# An antibody Fv against a tyrosine-centred site on an AraC/XylS-type domain

A tyrosine on a helix near the target's N terminus lies at the centre of the site, offering a ring for packing and a hydroxyl for hydrogen bonds. The target is an AraC/XylS-type helix-turn-helix domain-containing protein from Chitinophagaceae. All structures and binding effects described here are computed, and none is measured.

Target sequence: MTNHNHYTLYVLQAVELVKQQIETDPFKHRMCKELLELITPVNRKILEKAFKELYGYRIKAYQVKQRLAFSKNYLQEGMPVKRVAAKCYYRSQSAYCTAFKKEFGLTPTEWIRIIIQRTPPMLN

Starting Fv: VH: QVQLVESGGVVVQPGGSLRLSCAASGFTFSDYYMHWVRQAPGKGLEWVSLINPDGGGAHYSDSVKGRFTISRDNSKNSLYLQMNSLRTEDTALYYCAKDIYEKIRDTGFAAWGQGTLVTVSS VL: QSVLTQPPSASGTPGQRVTISCSGSSANGVLKTANWYQHLPGTAPKLLIYSNNKRPSGVPDRFSGSKSGTSASLAISGLQSEDEADYYCAALARNFAWVFGGGTKLTVL

Computed backbone of the complex, before any changes:
């Protein structure tokens, strides 16, 4: 409840900005380190501690979570799963599908199938 | 008693380099963000750069980014500004400034030195 | 590009109350904390107000600050001849750059 009183304005502003940047474009920076070094002079250990305390995630974990959530939009638009995996910085489609299933409980292909079933074909 | 003493300001030609120093005393130097702020003749105050307490993070105004480097040596209670590719518009009185205590929410330039004059002219 | 806009000048007579405005843009988030500095020619600037309305030790209580939305204000009551100086607002922008206003030259008539 009073944790915000332990942090300078620099730290509070940094965690808010990092969170907003990840939510706005989780793909802009491949490495979390690049994002942090570009946008804030705040010491990384202090920033990680504050981010986890205020938002409940390590910064990298939050970035990964946001990337997987955003990838659903690309799947809905019909982007091939292989291309979505590359856009999310996975080495392989298999690695992406594993991470997606871990996060959402089903594979990208299974998730796409659910969307198709909600829009039944006009000619049957 | 907080004291900040800048030095190193001289006349230098455009394209030249110069290093400013600021000697700090009367406070625990390593606990504070430190700043450089400048004032060109007949102009207002312009923030130049800041550096975090451990020296590992810094930020710059767009007017100096890529040309100036702020640094600190906490064992010597000293702040530095390395100025490269100097331009006539860098002519100014350069102040060293101490931020408010890092562990308090507040921010601002709580203490200032007397300034050191840099003149960039051919 | 963050800009803090101040009137270039202000004036008052001894004993009066004068206010100096500082207007920012919400685009860069510069509105969380406003500082005010007094600058007497030939001396270092002096912190007058920090965190919108707080005074450092040694600053008389006739100096007060306030903030509303995108604007900050410095008020000087009981104006004195030694208050004739340049006054700057400043704020930390969202990109971690500090921004000063253009300054207000206060004349005591």
């Amino acid at each position: 409840m009073t944790n915000h009183n332990h942090y300078t304005l620099y730290v509070l502003q940094a965690v808010e900005l990092v969170k907003q940047q990840i939510e706005t474009d989780p793909f802009k920076h491949r490495m979390c380190k690049e994002l942090l070094e570009l946008i804030t002079p705040v010491n990384r250990k202090i920033l990680e501690k504050a981010f986890k305390e205020l938002y409940g995630y390590r910064i990298k974990a939050y970035q990964v979570k946001q990337r997987l959530a955003f990838s659903k939009n690309y799947l809905q638009e019909g982007m091939p799963v292989k291309r979505v995996a590359a856009k999310c910085y996975y080495r392989s489609q298999s690695a992406y599908c594993t991470a997606f299933k871990k996060e959402f409980g089903l594979t990208p292909t299974e998730w796409i199938r659910i969307i198709i079933q909600r829009t039944p074909p006009m000619l049957n | 008693q907080v004291q900040l003493v800048e030095s190193g300001g001289v006349v230098v030609q455009p394209g030249g380099s110069l290093r400013l120093s600021c000697a700090a005393s009367g406070f625990t130097f390593s606990d504070y963000y430190m700043h450089w702020v400048r004032q060109a003749p007949g102009k207002g105050l312009e923030w130049v750069s800041l550096i975090n307490p451990d020296g590992g993070g810094a930020h710059y105004s767009d007017s100096v980014k890529g040309r100036f480097t702020i640094s600190r040596d906490n064992s010597k209670n000293s702040l530095y500004l390395q100025m490269n590719s100097l331009r006539t518009e860098d002519t100014a009185l350069y102040y060293c400034a101490k931020d408010i205590y890092e562990k308090i929410r507040d921010t601002g330039f709580a203490a200032w030195g007397q300034g050191t004059l840099v003149t960039v002219s051919s | 590009q963050s800009v803090l806009t101040q009137p270039p000048s202000a004036s008052g007579t001894p004993g009066q109350r004068v206010t100096i405005s500082c207007s920012g843009s919400s685009a860069n988030g510069v509105l969380k904390t406003a500082n005010w500095y007094q600058h007497l020619p030939g001396t270092a600037p002096k912190l007058l107000i920090y965190s919108n309305n707080k005074r450092p030790s040694g600053v008389p209580d006739r100096f007060s600050g306030s903030k509303s939305g995108t604007s900050a204000s410095l008020a000087i009551s009981g104006l004195q001849s030694e208050d004739e100086a340049d006054y700057y607002c400043a704020a930390l922008a969202r990109n971690f750059a500090w921004v000063f206003g253009g300054g207000t030259k206060l004349t005591v008539l």

Numbering is sequential along each chain. H: and L: mark the antibody's heavy and light chains, and unprefixed residues belong to the target. Each step modifies the template, the best design so far, and is judged against it.

## Tyr10 and the Pro41 loop

Initially, the central Tyr10 hydrogen-bonds to H:Asp99 and L:Trp98, while H:Tyr33, H:Leu50, H:Thr107, L:Leu92 and L:Phe96 pack around it.

In step 1, H:Asn52Tyr/H:Ala58Phe/H:Asp99Asn is predicted to destabilize the complex greatly. No reliable pose emerges, so the new contacts are unknown. In the template, H:Asn52 hydrogen-bonds to the Pro41 backbone and H:Ala58 grazes that proline. Two added rings may crowd the loop, and an amide may accept the Tyr10 hydrogen bond less well than a carboxylate.

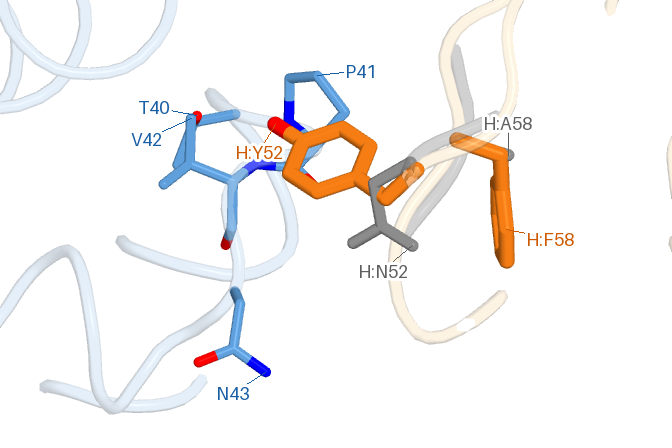
H:Asn52Tyr/H:Ala58Phe laid onto the template pose beside Thr40 to Asn43, with old side chains gray, new ones orange and target residues blue. In every panel, a dashed line is a polar contact in that particular model; the text counts only contacts that most of the models share.

Step 2, H:Leu50Pro/H:Gly57Leu/H:Thr107Ser, is predicted to bind far more weakly, with no dependable placement. H:Leu50 packs against Tyr10 and Pro41, and H:Gly57 brushes Pro41. Serine lacks a methyl group that may help H:Thr107 cover Leu9 and Tyr10, but the three effects cannot be separated.

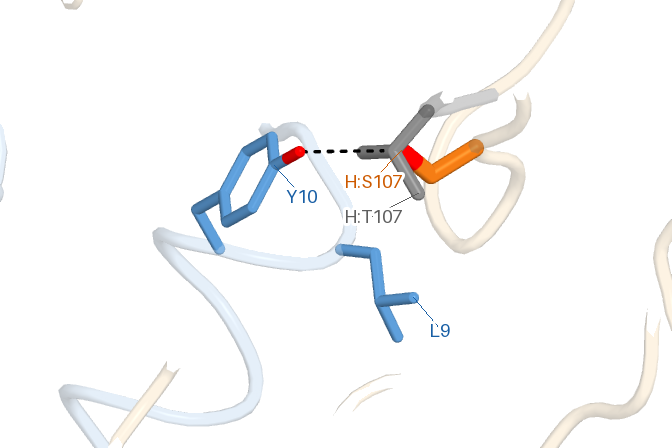
H:Thr107Ser beside Leu9 and Tyr10.

With H:Leu50His/H:Asp54Lys/L:Arg94Lys, step 3 is predicted to destabilize the complex severely. The pose is unresolved. Histidine brings polarity to a hydrophobic contact, and lysine reverses the charge of H:Asp54, the hydrogen-bond partner of Asn43. Lysine may also imitate L:Arg94 poorly where it lies against Leu17 and bonds to Gln20.

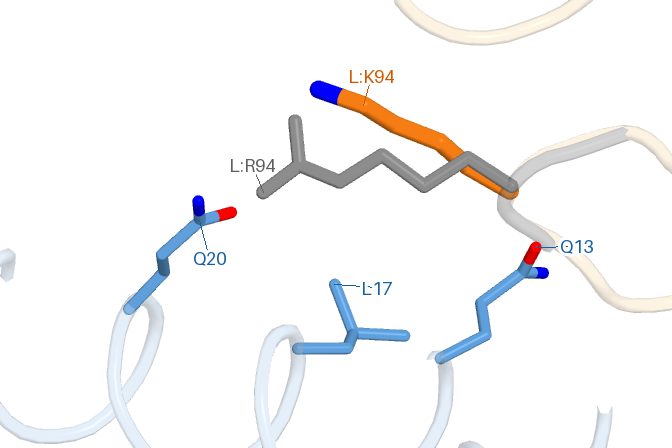
L:Arg94Lys with Gln13, Leu17 and Gln20.

Step 4 introduces H:Asp99Leu/H:Glu102Asn/L:Ala93Leu, and much weaker binding is predicted. H:Glu102 only skims Thr8 in this template, and L:Ala93 bonds to Gln13 through its backbone. Without a trustworthy model, the clearest suspect is H:Leu99, whose side chain cannot hydrogen-bond to Tyr10.

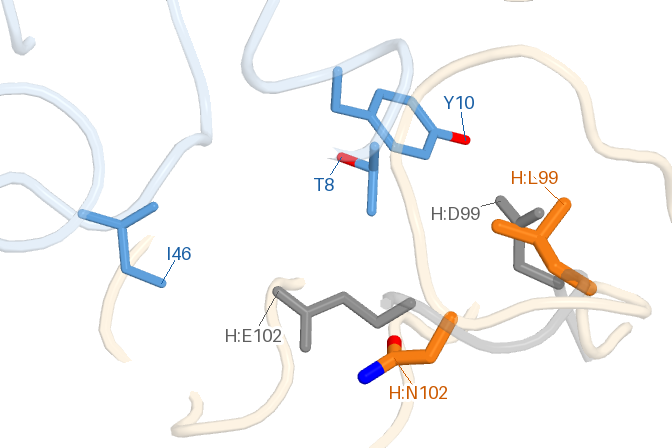
H:Asp99Leu/H:Glu102Asn superposed on the template pose near Thr8, Tyr10 and Ile46.

For step 5, L:Leu92Arg/L:Arg94Gln/L:Phe96Tyr, the prediction is a heavily destabilized complex. No convincing arrangement is found. L:Leu92 normally covers Leu9, Tyr10 and Gln13, and L:Phe96 fits between the helix and the Ile39 to Pro41 stretch. A charge and a hydroxyl may be costly to bury there, while glutamine shortens the reach toward Gln20.

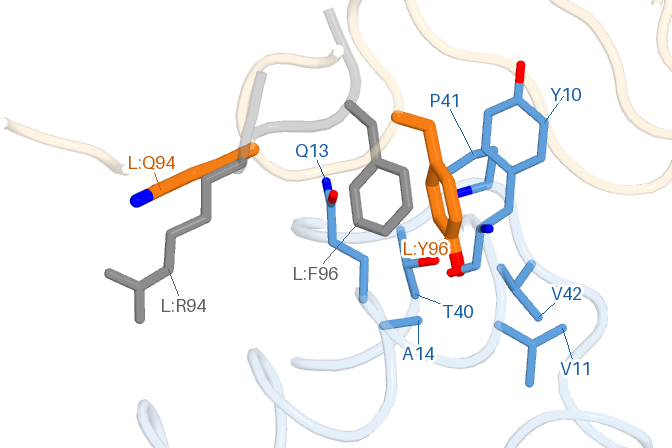
L:Phe96Tyr/L:Arg94Gln overlaid on the template pose around Tyr10, Gln13, Ala14 and Pro41.

## CDR-H3 and the N-terminal segment

Step 6, H:Lys103Asp/H:Ile104Asp/H:Arg105Glu, is predicted to bind more weakly. H:Asp103 stays marginal, while H:Asp104 gains packing on His4, Asn5 and Tyr7 and hydrogen bonds to the Asn5 and Leu9 backbones. H:Tyr101 also reaches Thr8. However, H:Glu105 loses the arginine's Leu12 packing and Leu9 backbone bond, and L:Leu92 leaves Gln13. These losses, or repulsion among clustered carboxylates, may outweigh the gains.

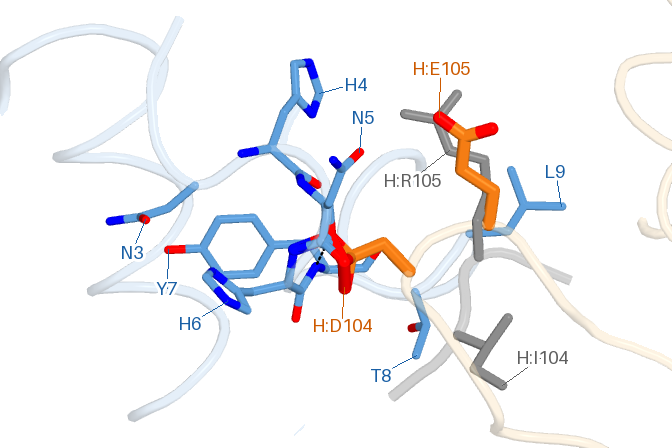
H:Ile104Asp/H:Arg105Glu alongside Asn3 to Leu9.

In step 7, H:Ile100Asp/H:Ile104Gly/L:Pro56Leu is predicted to stabilize the complex. Neither H:100 nor L:56 holds a steady target contact before or after, and H:Gly104, like the isoleucine, only grazes the target. Elsewhere, H:Tyr33 gains Pro41 and H:His59 gains Thr40 and Pro41, while H:Thr107 releases Leu9. Glycine may let the loop settle differently, but the direct contacts do not explain the result. This variant becomes the template.

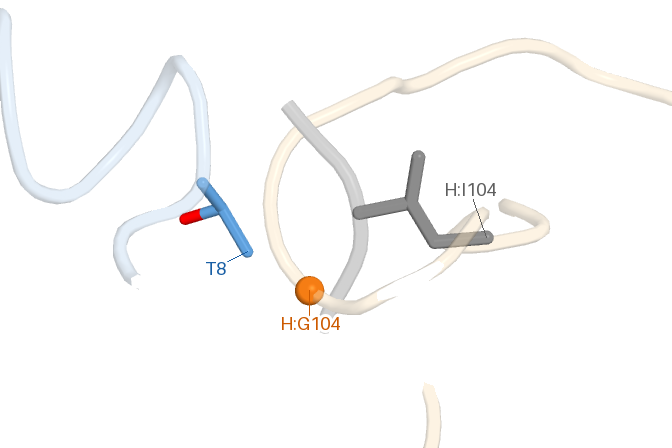
H:Ile104Gly near Thr8.

Step 8 adds H:Tyr33Met/H:Leu50Pro/H:Asp106Pro and is predicted to bind more tightly. H:Met33 keeps Tyr10 but gives up Pro41, and neither proline makes a steady contact. H:His59 loses Thr40 and L:Phe96 loses Ile39. In exchange, H:Tyr101 bonds to the Asn43 backbone and packs on Ile46, and H:Glu102 meets Tyr7, suggesting a repositioned CDR-H3. H:Leu50Pro also appeared in step 2, so its effect may depend on its companions. All three substitutions are carried forward.

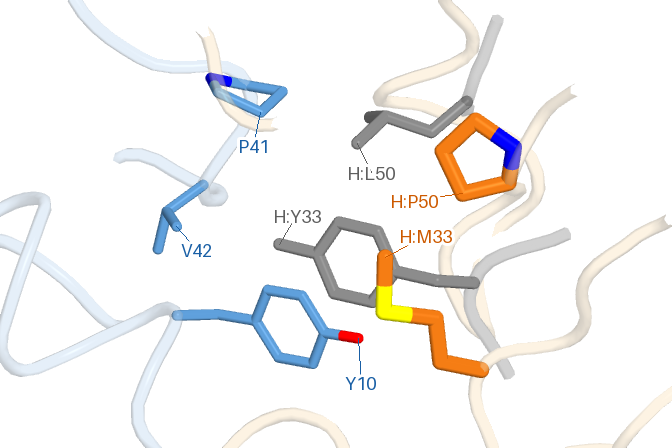
H:Tyr33Met/H:Leu50Pro with Tyr10, Pro41 and Val42.

## CDR-L3 and the edges of the site

Step 9, H:His59Leu/L:Leu92Thr/L:Phe96Asn, is predicted to destabilize the complex markedly. The Fv adopts a different pose: H:Leu59 lies on Thr8 instead of Pro41, and L:Thr92 abandons the helix and merely brushes Pro41. L:Asn96 bonds to Thr8 and touches Tyr10 and Val11, replacing the ring's broad coverage. Smaller polar side chains in CDR-L3 probably cannot anchor the original orientation.

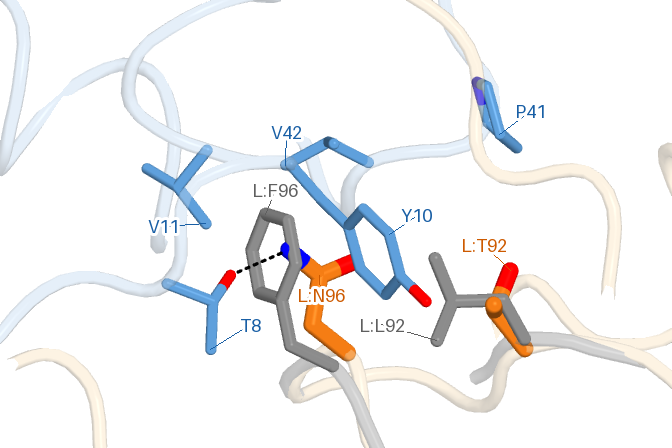
L:Phe96Asn/L:Leu92Thr near Thr8, Tyr10 and Pro41, with the template laid onto the new pose.

The step 10 variant, H:Gly57Thr/H:Glu102Ala/L:Lys32Gly, is predicted to bind much more weakly. Its placement is uncertain. In this template H:Glu102 packs on Tyr7 and Ile46 and forms a salt bridge with Lys49, while L:Lys32 pairs with Glu16. Losing both ion pairs is a plausible cause, though threonine also adds bulk beside Pro41.

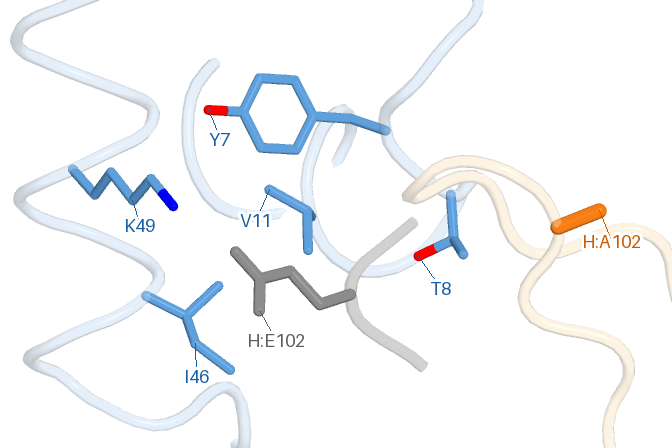
H:Glu102Ala placed on the template pose among Tyr7, Thr8, Val11, Ile46 and Lys49.

In step 11, H:Met33Tyr/H:Arg105Pro/L:Asn53Asp is predicted to destabilize the complex strongly. The restored tyrosine still packs on Tyr10, L:53 has no steady contact either way, and L:Trp98 gains Leu9. H:Pro105, however, loses the bond that arginine now makes to the Asn5 backbone, and H:Tyr101 lets go of Thr8, Asn43 and Ile46. Proline may distort CDR-H3, or the returning ring may displace it.

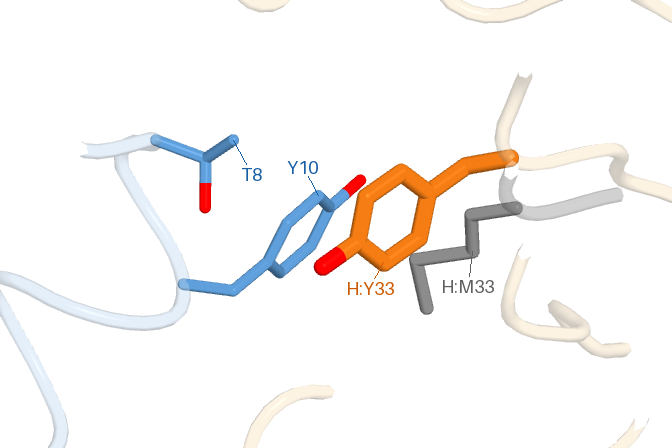
H:Met33Tyr beside Thr8 and Tyr10.

Far weaker binding is predicted for step 12, H:Glu102Tyr/H:Gly104Tyr/H:Thr107Ile. No credible pose results. The template's H:Gly104 pairs backbone to backbone with His6, and H:Thr107 bonds to the Leu9 backbone. Larger side chains may disrupt this close fit, and H:Tyr102 cannot keep the Lys49 salt bridge.

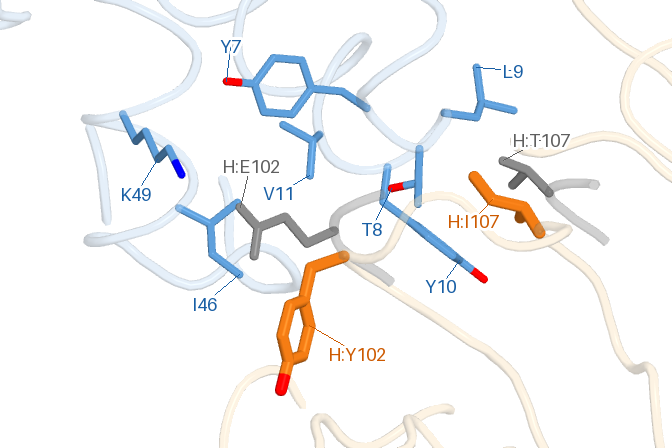
H:Glu102Tyr/H:Thr107Ile with Tyr7 to Val11, Ile46 and Lys49.

Step 13, H:Asn52Asp/L:Lys32Leu/L:Arg94Ile, is predicted to destabilize the complex sharply, leaving the orientation undetermined. Aspartate lacks the amide donor suited to the Pro41 carbonyl, and leucine cannot pair with Glu16. L:Arg94 now holds only a backbone bond to Gln13, which isoleucine could in principle retain.

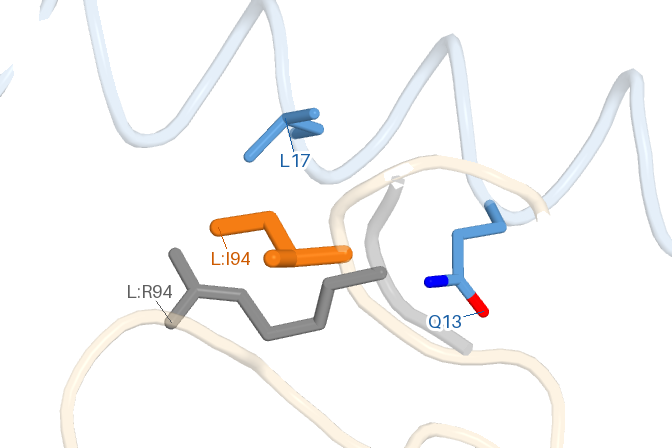
L:Arg94Ile next to Gln13 and Leu17.

With H:His59Asn/H:Tyr101Ser/L:Arg94Ile, step 14 is predicted to bind far more weakly. The Fv cannot be placed reliably. Serine is probably too short to reach Asn43 and Ile46, and asparagine offers Pro41 no ring to pack against. L:Arg94Ile recurs, but is never tested alone.

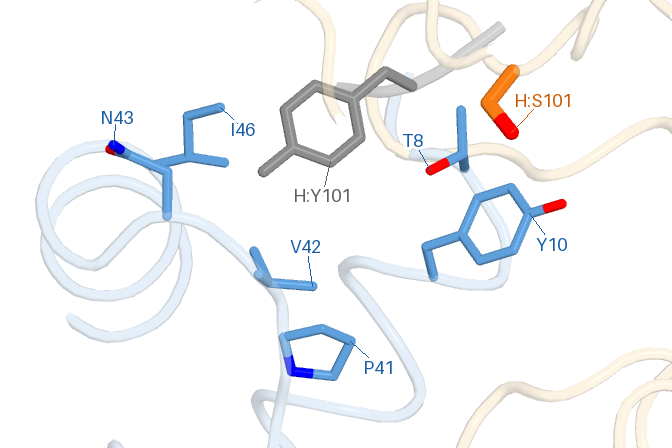
H:Tyr101Ser set onto the template pose near Thr8, Tyr10, Asn43 and Ile46.

## What the site asks of a binder

The best design comes from step 8 and carries H:Tyr33Met/H:Leu50Pro/H:Ile100Asp/H:Ile104Gly/H:Asp106Pro/L:Pro56Leu. It is predicted to bind far more tightly than the starting Fv, with moderate confidence in its interface.

Final Fv: VH: QVQLVESGGVVVQPGGSLRLSCAASGFTFSDYMMHWVRQAPGKGLEWVSPINPDGGGAHYSDSVKGRFTISRDNSKNSLYLQMNSLRTEDTALYYCAKDDYEKGRPTGFAAWGQGTLVTVSS VL: QSVLTQPPSASGTPGQRVTISCSGSSANGVLKTANWYQHLPGTAPKLLIYSNNKRLSGVPDRFSGSKSGTSASLAISGLQSEDEADYYCAALARNFAWVFGGGTKLTVL

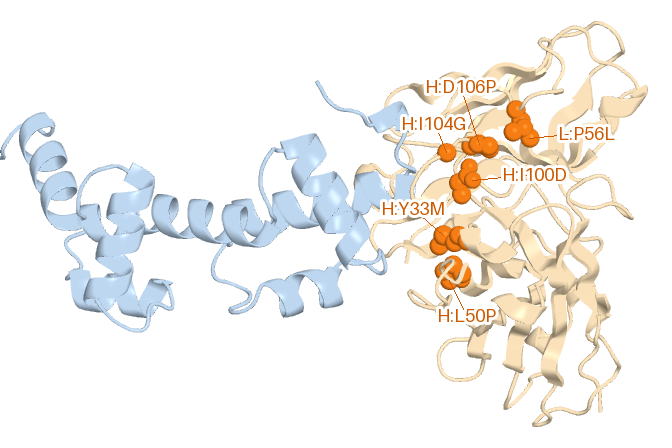
The final complex, with the target pale blue, the binder pale orange and side chains that differ from the start as orange spheres.

Because substitutions always come in groups, preferences at single positions are inferences. The predictions favor enclosing Tyr10 with hydrogen-bond partners (H:His35, H:Asp99 and L:Trp98) and nonpolar surfaces (H:Met33, L:Leu92 and L:Phe96). Along the N-terminal segment they favor a close-fitting CDR-H3, with a tyrosine at H:101 reaching Asn43 and Ile46, glycine at H:104, and H:Arg105 and H:Thr107 bonding to the target backbone.

At the edges, they favor an acid at H:102 opposite Lys49, a base at L:32 opposite Glu16, and H:Asn52, H:Asp54 and H:His59 along the Pro41 to Asn43 loop. They disfavor combinations that put polar side chains at L:92 and L:96, remove the H:99 carboxylate or the salt bridges, add bulk beside Pro41, or crowd the tip of CDR-H3 with acids or extra rings.